# Shaping an antibody against ribosomal protein bS16

We start with an antibody Fv whose heavy chain (HC) and light chain (LC) sit side by side on the strands and loops of its target, the small ribosomal subunit protein bS16 from Acholeplasma laidlawii. Every verdict on binding comes from a predicted interface, so structures and outcomes alike are computed, not measured.

Here is the target: MAVKLRLQRFGNHKRPFYRIVAADAKAPRDGKFLEIVGTYEPIKGAVAVDSEKVQAWMNNGAQPTDTVKSLFKKFNVLNK

And here is our starting design: VH: EVTLKESGPALVKPTQTLTLTCTFSGFSLTTSSETLGWIRQPPGKALEWLANIYGNDYKDYNPSLKNRLTISKDTSKNQVVLTMTNMDPVDTATYYCARIDLRVPKVWGQGTMVTVSS VL: DIQMTQSPSSLSASVGDRVTITCLASEDINNSLAWYQQKPGKAPKLLIYAAFTLQSGVPSRFSGSGSGTDYTLTISSLQPEDFATYYCQQYNYEPWTFGGGTKVEIK

Co-folded model of the target and the binder:
């Protein structure tokens, strides 16, 4: 099973937020996920990440999408 | 360890302005990753969300109370201040501040009871 | 605004009982739901978020289920420390709103 760290959209049209989730790469974007590792609130300019969970998933081979990589850089969570 | 403590008057007269202070420790409120909120609970009733403030100073208010609420922070003192104008007996409640994480109030202060009475 | 209807408003149970509490949202909240426990004179304590994710340090006898508009908190075997009032809360979008509460009392 290939795992991705990806965004899923929540909230409503006026007040969206995203969860950063670990999910099977074959799963639909808004389908089932394995674990929530962070949140992104674009209107508020707010991103929160559970660094321990993210590191654990990446150590086990999970790959962030390009969008998630950009968010990790914004938080300085691109640590090795 | 994250801690929060609310302070302010126990008794307020109708029409007066309530000022509450949340003093916190164990985290900073300086980046968009950190959020603090206020929630109240009238005696024997359900909780009501009031406002959030983010470390980047974004502020979000319950629309039903927006004209009466002002939230601000003083990061040098580790404090957040909530001001609520034109108090009425229906505003009698315990007021809590809380650390918001993953959009959820996770760590709550002990609360402070505010009675609005003539 | 999203209205949260919680039932029952109160219930009586014995230690060891399985307890279920329901929460109905007025519209789909996409599993953006939290459950809290509150004891008299104390602040609420987070039990579950994202409808089914157990908060760290919360006993495994607590579980959440549901989707869409209908959500359930289950206590698989009630313990003496579980006698409290329970609240659901949606955080899909602001204003965040809470259910009216369910008081769980000793039988």
């Amino acid at each position: 099973m290939a795992v991705k760290l990806r965004l899923q959209r929540f909230g409503n049209h006026k007040r969206p937020f995203y969860r950063i989730v670990a999910a099977d790469a074959k799963a639909p974007r808004d389908g089932k996920f394995l674990e929530i590792v962070g949140t992104y609130e674009p209107i508020k300019g707010a991103v929160a990440v559970d660094s321990e969970k993210v590191q654990a998933w990446m150590n086990n081979g999970a790959q962030p999408t390009d969008t998630v990589k950009s968010l990790f850089k914004k938080f300085n969570v691109l640590n090795k | 360890e994250v801690t929060l403590k609310e302070s302010g008057p126990a008794l307020v007269k109708p029409t007066q302005t309530l000022t509450l202070t949340c003093t916190f420790s164990g985290f900073s409120l300086t980046t968009s990753s950190e959020t603090l909120g206020w929630i109240r609970q009238p005696p024997g009733k359900a909780l009501e969300w009031l406002a959030n403030i983010y470390g980047n100073d974004y502020k979000d208010y319950n629309p039903s109370l927006k004209n009466r609420l002002t939230i601000s922070k003083d990061t040098s003192k580790n404090q957040v201040v909530l001001t609520m104008t034109n108090m009425d007996p229906v505003d009698t409640a315990t007021y809590y501040c809380a650390r918001i994480d993953l959009r959820v109030p996770k760590v709550w202060g002990q609360g402070t009871m505010v009675t609005v009475s003539s | 605004d999203i209205q949260m209807t919680q039932s029952p408003s109160s219930l009586s149970a014995s230690v060891g009982d399985r307890v279920t509490i329901t929460c109905l949202a007025s519209e789909d909240i996409n599993n953006s739901l939290a459950w809290y426990q509150q004891k008299p004179g104390k602040a609420p304590k987070l039990l579950i978020y994202a409808a089914f994710t157990l908060q760290s340090g919360v006993p495994s006898r607590f579980s959440g289920s549901g989707s869409g508009t209908d959500y359930t908190l289950t206590i698989s075997s009630l313990q003496p420390e579980d006698f409290a009032t329970y609240y659901c809360q949606q955080y899909n979008y602001e204003p965040w709103t809470f259910g009216g509460g369910t008081k769980v009392e000793i039988k």

Numbering runs sequentially along each chain. Binder residues carry HC or LC, and all others belong to the target.

HC S32, HC Y54, HC N56 and HC Y58 gather around the target's stretch from E41 to A46. HC R103 forms a salt bridge with E41, while HC D60 and LC E94 each pair with R15 and K44. The light chain also lies along F10, G11 and N12 and hydrogen-bonds to R19. We compare each candidate with the incumbent, the best design so far.

## 1. LC N30→R

Predicted affinity following LC N30→R turns out slightly higher. The asparagine rests against the target's F10. The arginine keeps that contact and adds a hydrogen bond to the backbone of R9, while LC Y93 settles against G11. Longer reach may explain the small gain, and this candidate becomes the incumbent.

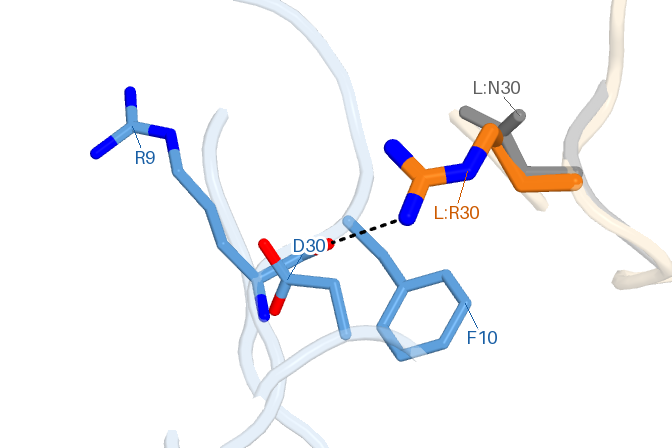
LC N30→R beside target R9, F10 and D30, with the old side chain in gray, the new one in orange and target residues in blue. Throughout, dashed lines are the polar contacts of just the one model drawn; the text goes by what most predictions agree on, which may be fewer bonds.

## 2. LC Y91→M

The computed outcome of LC Y91→M is no real change in binding. The tyrosine hydrogen-bonds to R19 in the starting model, but in the incumbent it only grazes F17 and R19. Methionine does the same, so there seems little to lose here. We keep the incumbent.

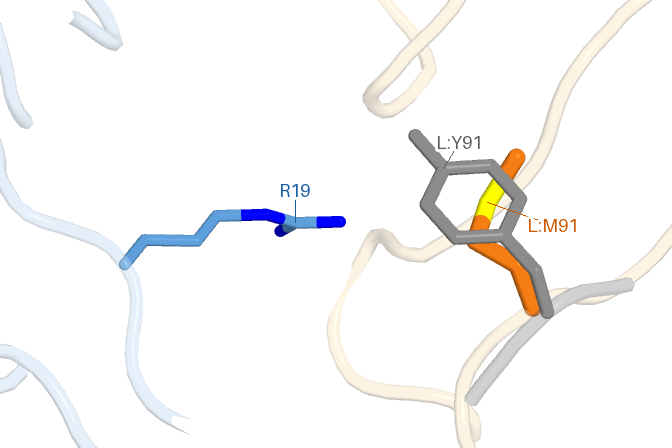
LC Y91→M beside target R19.

## 3. LC E94→W

With LC E94→W, the binder is predicted to fall far short of the incumbent. Tryptophan still lies against R15, but the glutamate's salt bridges to R15 and K44 vanish, as do some heavy-chain contacts with E41, G45 and A46. These two positive target residues probably need a negative partner, which a bulky neutral ring cannot supply. The glutamate stays.

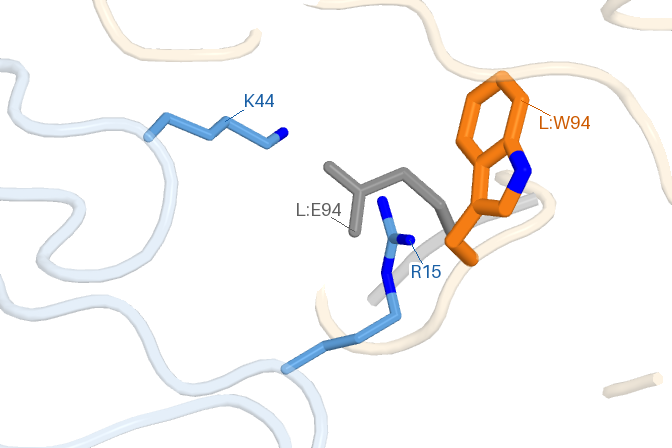
LC E94→W with target R15 and K44.

## 4. LC N92→Y

Modelled affinity after LC N92→Y comes out lower. Both side chains touch G11 and hydrogen-bond to its backbone, so the direct contacts don't explain the loss. But look at the neighbours: LC Y93 loses its hold on G11 and N12, and LC S32 its bond to R19. Perhaps the larger ring unsettles them. We set it aside.

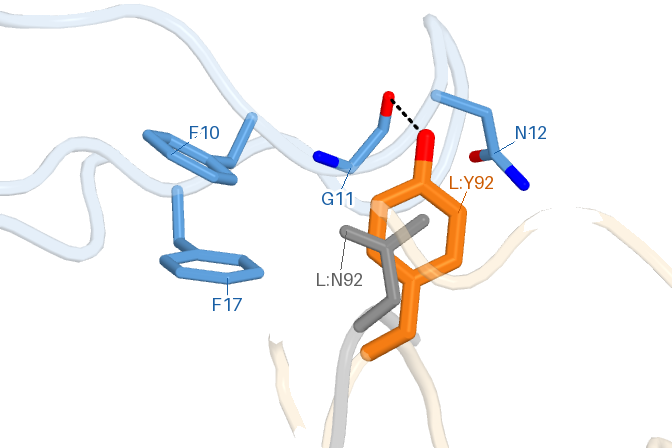
LC N92→Y among target F10, G11, N12 and F17.

## 5. LC Y93→S

The outcome of LC Y93→S is a predicted loss of binding. The tyrosine covers G11 and N12, whereas serine only brushes N12, and several heavy-chain contacts shift. Serine is probably too small to engage this target loop, so the tyrosine remains.

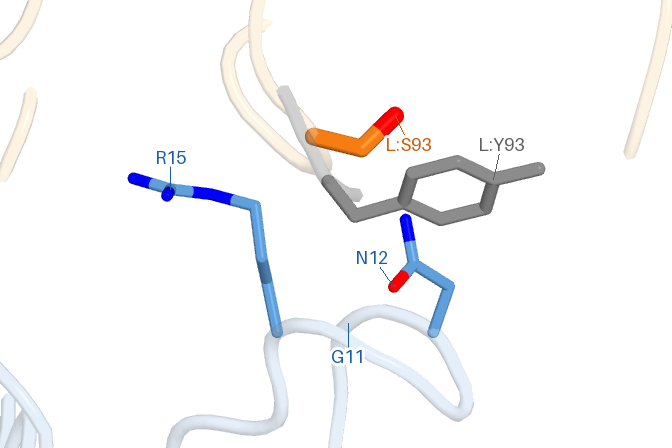
LC Y93→S near target G11, N12 and R15.

## 6. LC Y91→V

We assess LC Y91→V, and the modelled binder performs like the incumbent. Valine skims F17 and R19, just as tyrosine does. LC R30 loses its bond to R9 and LC Y93 its contact with G11, at no evident cost. Tyrosine, methionine and valine fare alike, suggesting that this position contributes little. The incumbent stands.

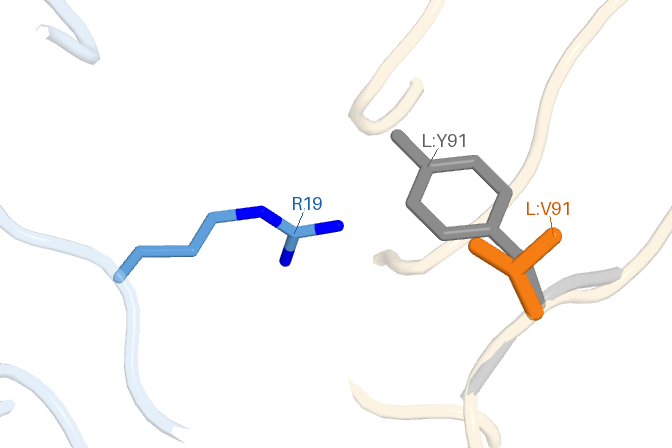
LC Y91→V next to target R19.

## 7. LC N92→L

Following LC N92→L, predicted affinity is lower. Leucine finds the rings of F10 and F17 but gives up the asparagine's contact and hydrogen bond with G11. New heavy-chain contacts with K80 don't rescue it. Since tyrosine also loses here, the site seems to prefer a compact polar side chain, and we retain the asparagine.

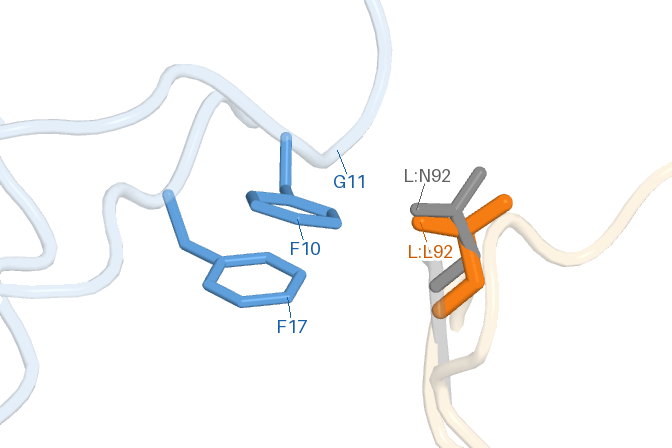
LC N92→L with target F10, G11 and F17.

## 8. LC R30→Q

LC R30→Q brings no real change in computed binding. Glutamine still leans on F10, and its hydrogen bond goes to the backbone of G11 instead of R9. Arginine's positive charge therefore looks dispensable, but with nothing gained, the incumbent stays.

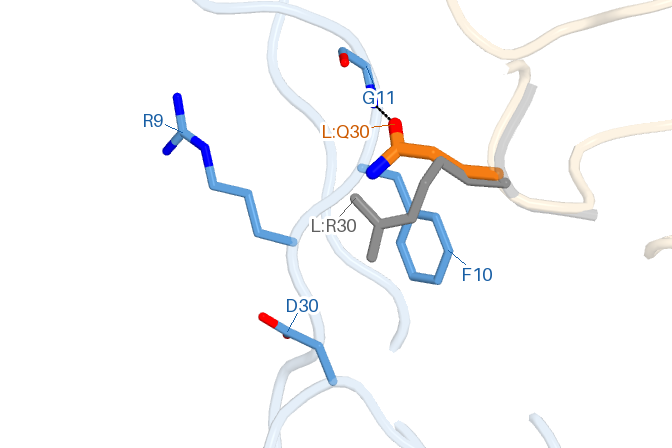
LC R30→Q alongside target R9, F10, G11 and D30.

## 9. HC R103→E

With HC R103→E, the binder is predicted to underperform the incumbent. The arginine lies against F17 and pairs with E41. Glutamate keeps F17, touches T39 and finds a salt bridge with R19, but it also puts a negative charge beside E41. Turning that attraction into repulsion probably costs more than the new pairing returns. We keep the arginine.

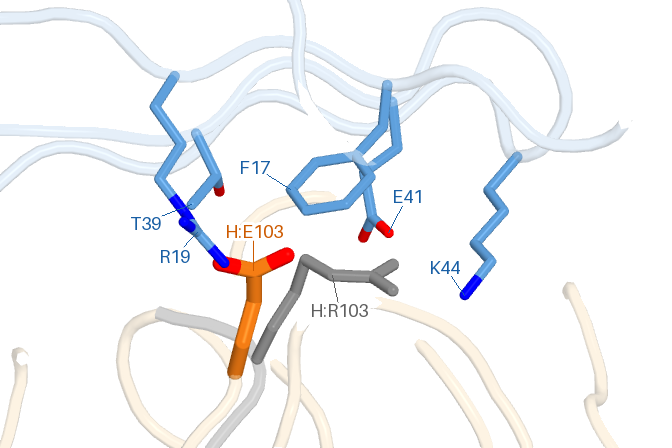
HC R103→E among target F17, R19, T39, E41 and K44.

## 10. HC R103→Y

Computed affinity following HC R103→Y turns out far lower. Notice how much the tyrosine touches: F10, F17, T39 and E41, with hydrogen bonds to the backbones of Y18 and Y40. Yet the salt bridge to E41 is gone, and HC S32 and HC N56 lose their bonds to G45 and K44, respectively. Both replacements here give up the E41 pairing, which suggests that it matters more than added contact. Again the arginine stays.

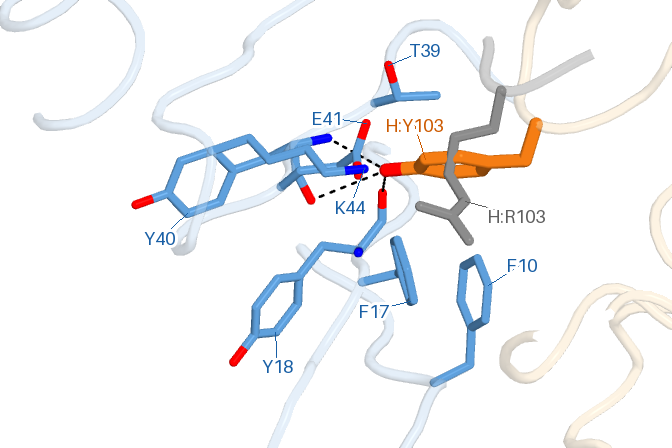
HC R103→Y surrounded by target F10, F17, Y18, T39, Y40, E41 and K44.

## 11. HC Y54→R

The outcome of HC Y54→R is a large loss of predicted binding. The tyrosine nestles against E41, K44 and A46 and hydrogen-bonds to the first two. The arginine candidate cannot be placed reliably on the target, so we have no new contacts to read. Plausibly, a neutral ring with a hydroxyl suits this patch of mixed charge better than a flexible positive side chain. We drop the replacement.

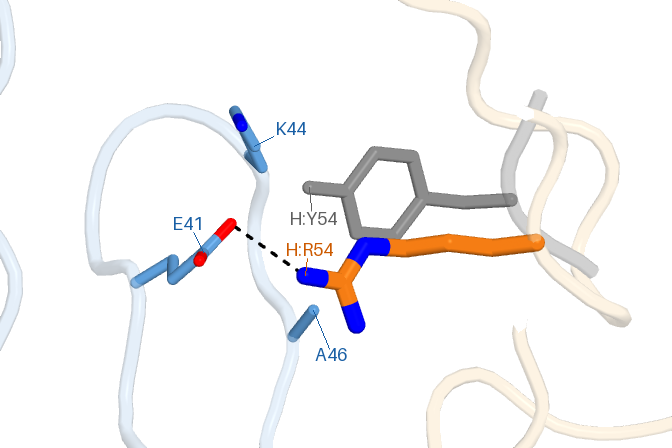
HC Y54→R with target E41, K44 and A46.

## 12. HC D101→H + LC N31→G

We assess HC D101→H + LC N31→G, and the modelled binder outperforms the incumbent. Where the aspartate has no lasting target contact, histidine hydrogen-bonds to the backbone of V49. Where the asparagine only grazes R19, glycine bonds to it through its own backbone. HC L102 also gains contact with A48, and LC F52 with F33.

Histidine may anchor the heavy-chain loop, and glycine's flexibility may help the light-chain backbone approach, but we cannot credit either alone. Both go into the new incumbent.

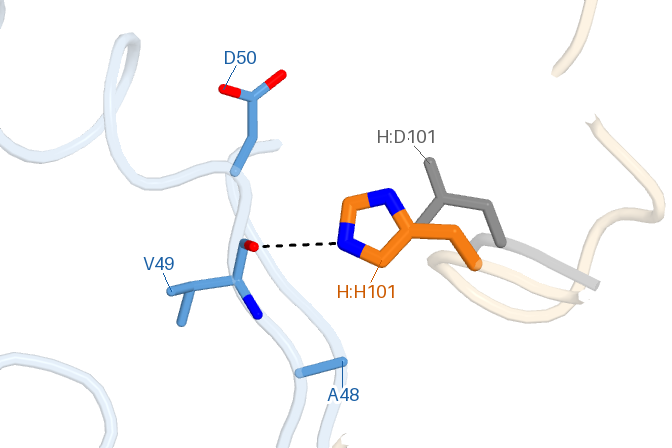
HC D101→H beside target A48, V49 and D50.

## 13. HC P105→L + LC Y93→D

Predicted affinity after HC P105→L + LC Y93→D is essentially unchanged. Neither proline nor leucine engages the target consistently. The aspartate trades the tyrosine's packing against G11 and N12 for a hydrogen bond to N12 and a salt bridge with R15, while HC D60 loses its own bridge to R15. Gains and losses may cancel, though the pairing hides each replacement's effect. Neither is carried forward.

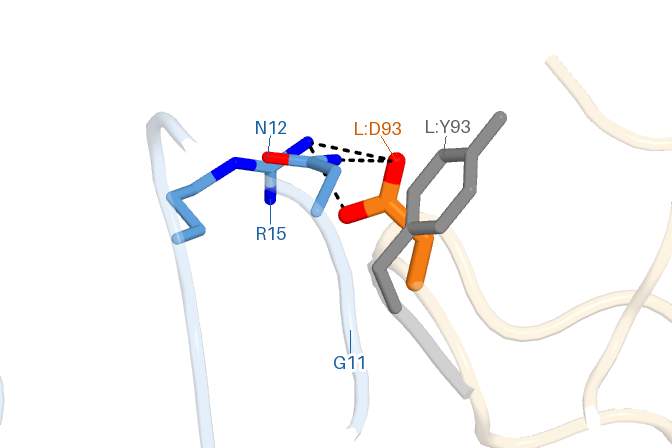
LC Y93→D near target G11, N12 and R15.

## 14. LC E94→D

LC E94→D gives a slight gain in computed binding. Aspartate still rests on R15 and bridges to both R15 and K44, but its charge no longer sits close to the target's E41. The shorter acid probably keeps the attraction while easing a repulsion. Although HC Y54 loses its hydrogen bond to K44 and LC N92 its packing against G11, this becomes the incumbent.

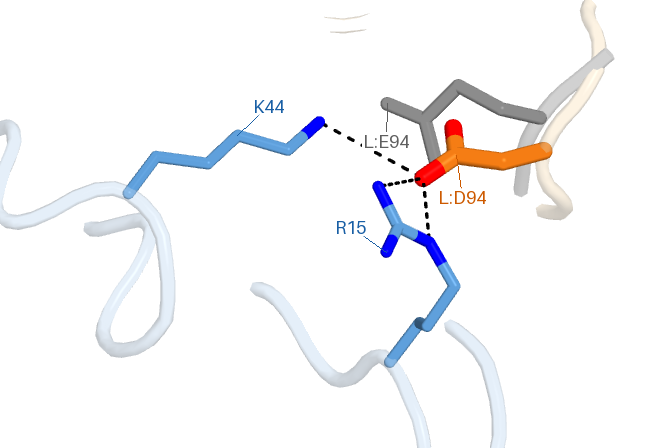
LC E94→D with target R15 and K44.

## 15. LC R30→N

With LC R30→N, the binder is predicted to perform like the incumbent. Restoring the original asparagine removes the bond to R9 but preserves contact with F10, and LC Y91 now meets F17. Arginine's slight early advantage is not evident in this background. The incumbent holds, arginine included.

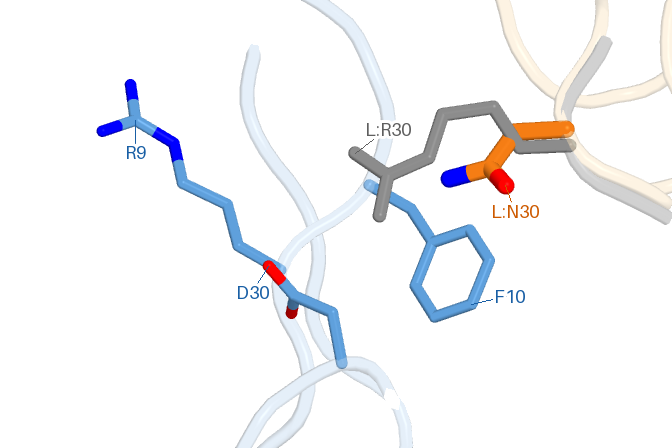
LC R30→N beside target R9, F10 and D30.

## The resulting design

The best design overall is candidate 14, carrying HC D101→H + LC N30→R + LC N31→G + LC E94→D. It is predicted to bind far better than the start, and its interface is modelled with confidence.

Here is its sequence: VH: EVTLKESGPALVKPTQTLTLTCTFSGFSLTTSSETLGWIRQPPGKALEWLANIYGNDYKDYNPSLKNRLTISKDTSKNQVVLTMTNMDPVDTATYYCARIHLRVPKVWGQGTMVTVSS VL: DIQMTQSPSSLSASVGDRVTITCLASEDIRGSLAWYQQKPGKAPKLLIYAAFTLQSGVPSRFSGSGSGTDYTLTISSLQPEDFATYYCQQYNYDPWTFGGGTKVEIK

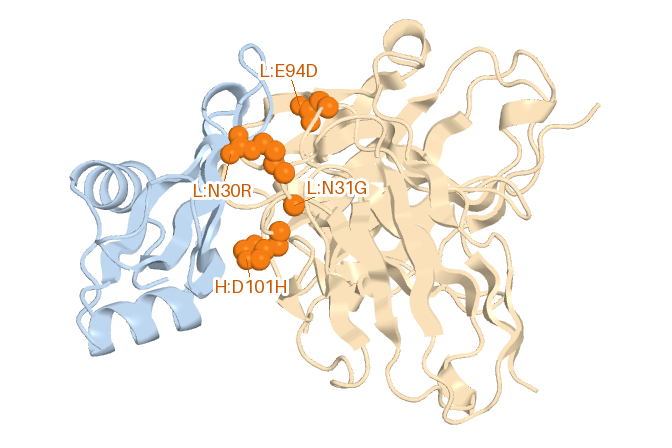
The whole final complex, with the target in pale blue, the binder in pale orange and side chains that differ from the start as orange spheres.

So what does this target want? Above all, the predictions favor matched charges: arginine at HC 103 facing E41, and an acid at LC 94 joining HC D60 against R15 and K44, with aspartate slightly ahead. They also favor tyrosine at HC 54, spanning E41, K44 and A46.

Along the target's G11 and N12, they favor a compact polar asparagine at LC 92 and a side chain at LC 93 that engages the loop, as tyrosine does. Histidine at HC 101 and glycine at LC 31 are favored together, reaching V49 and R19. LC 91 tolerates the residues tried, and LC 30 accepts several polar side chains that touch F10.

The predictions argue against tryptophan at LC 94, arginine at HC 54, larger hydrophobic residues at LC 92 and serine at LC 93. They also warn against giving up the salt bridge from HC R103 to E41, even for a side chain that touches more of the target.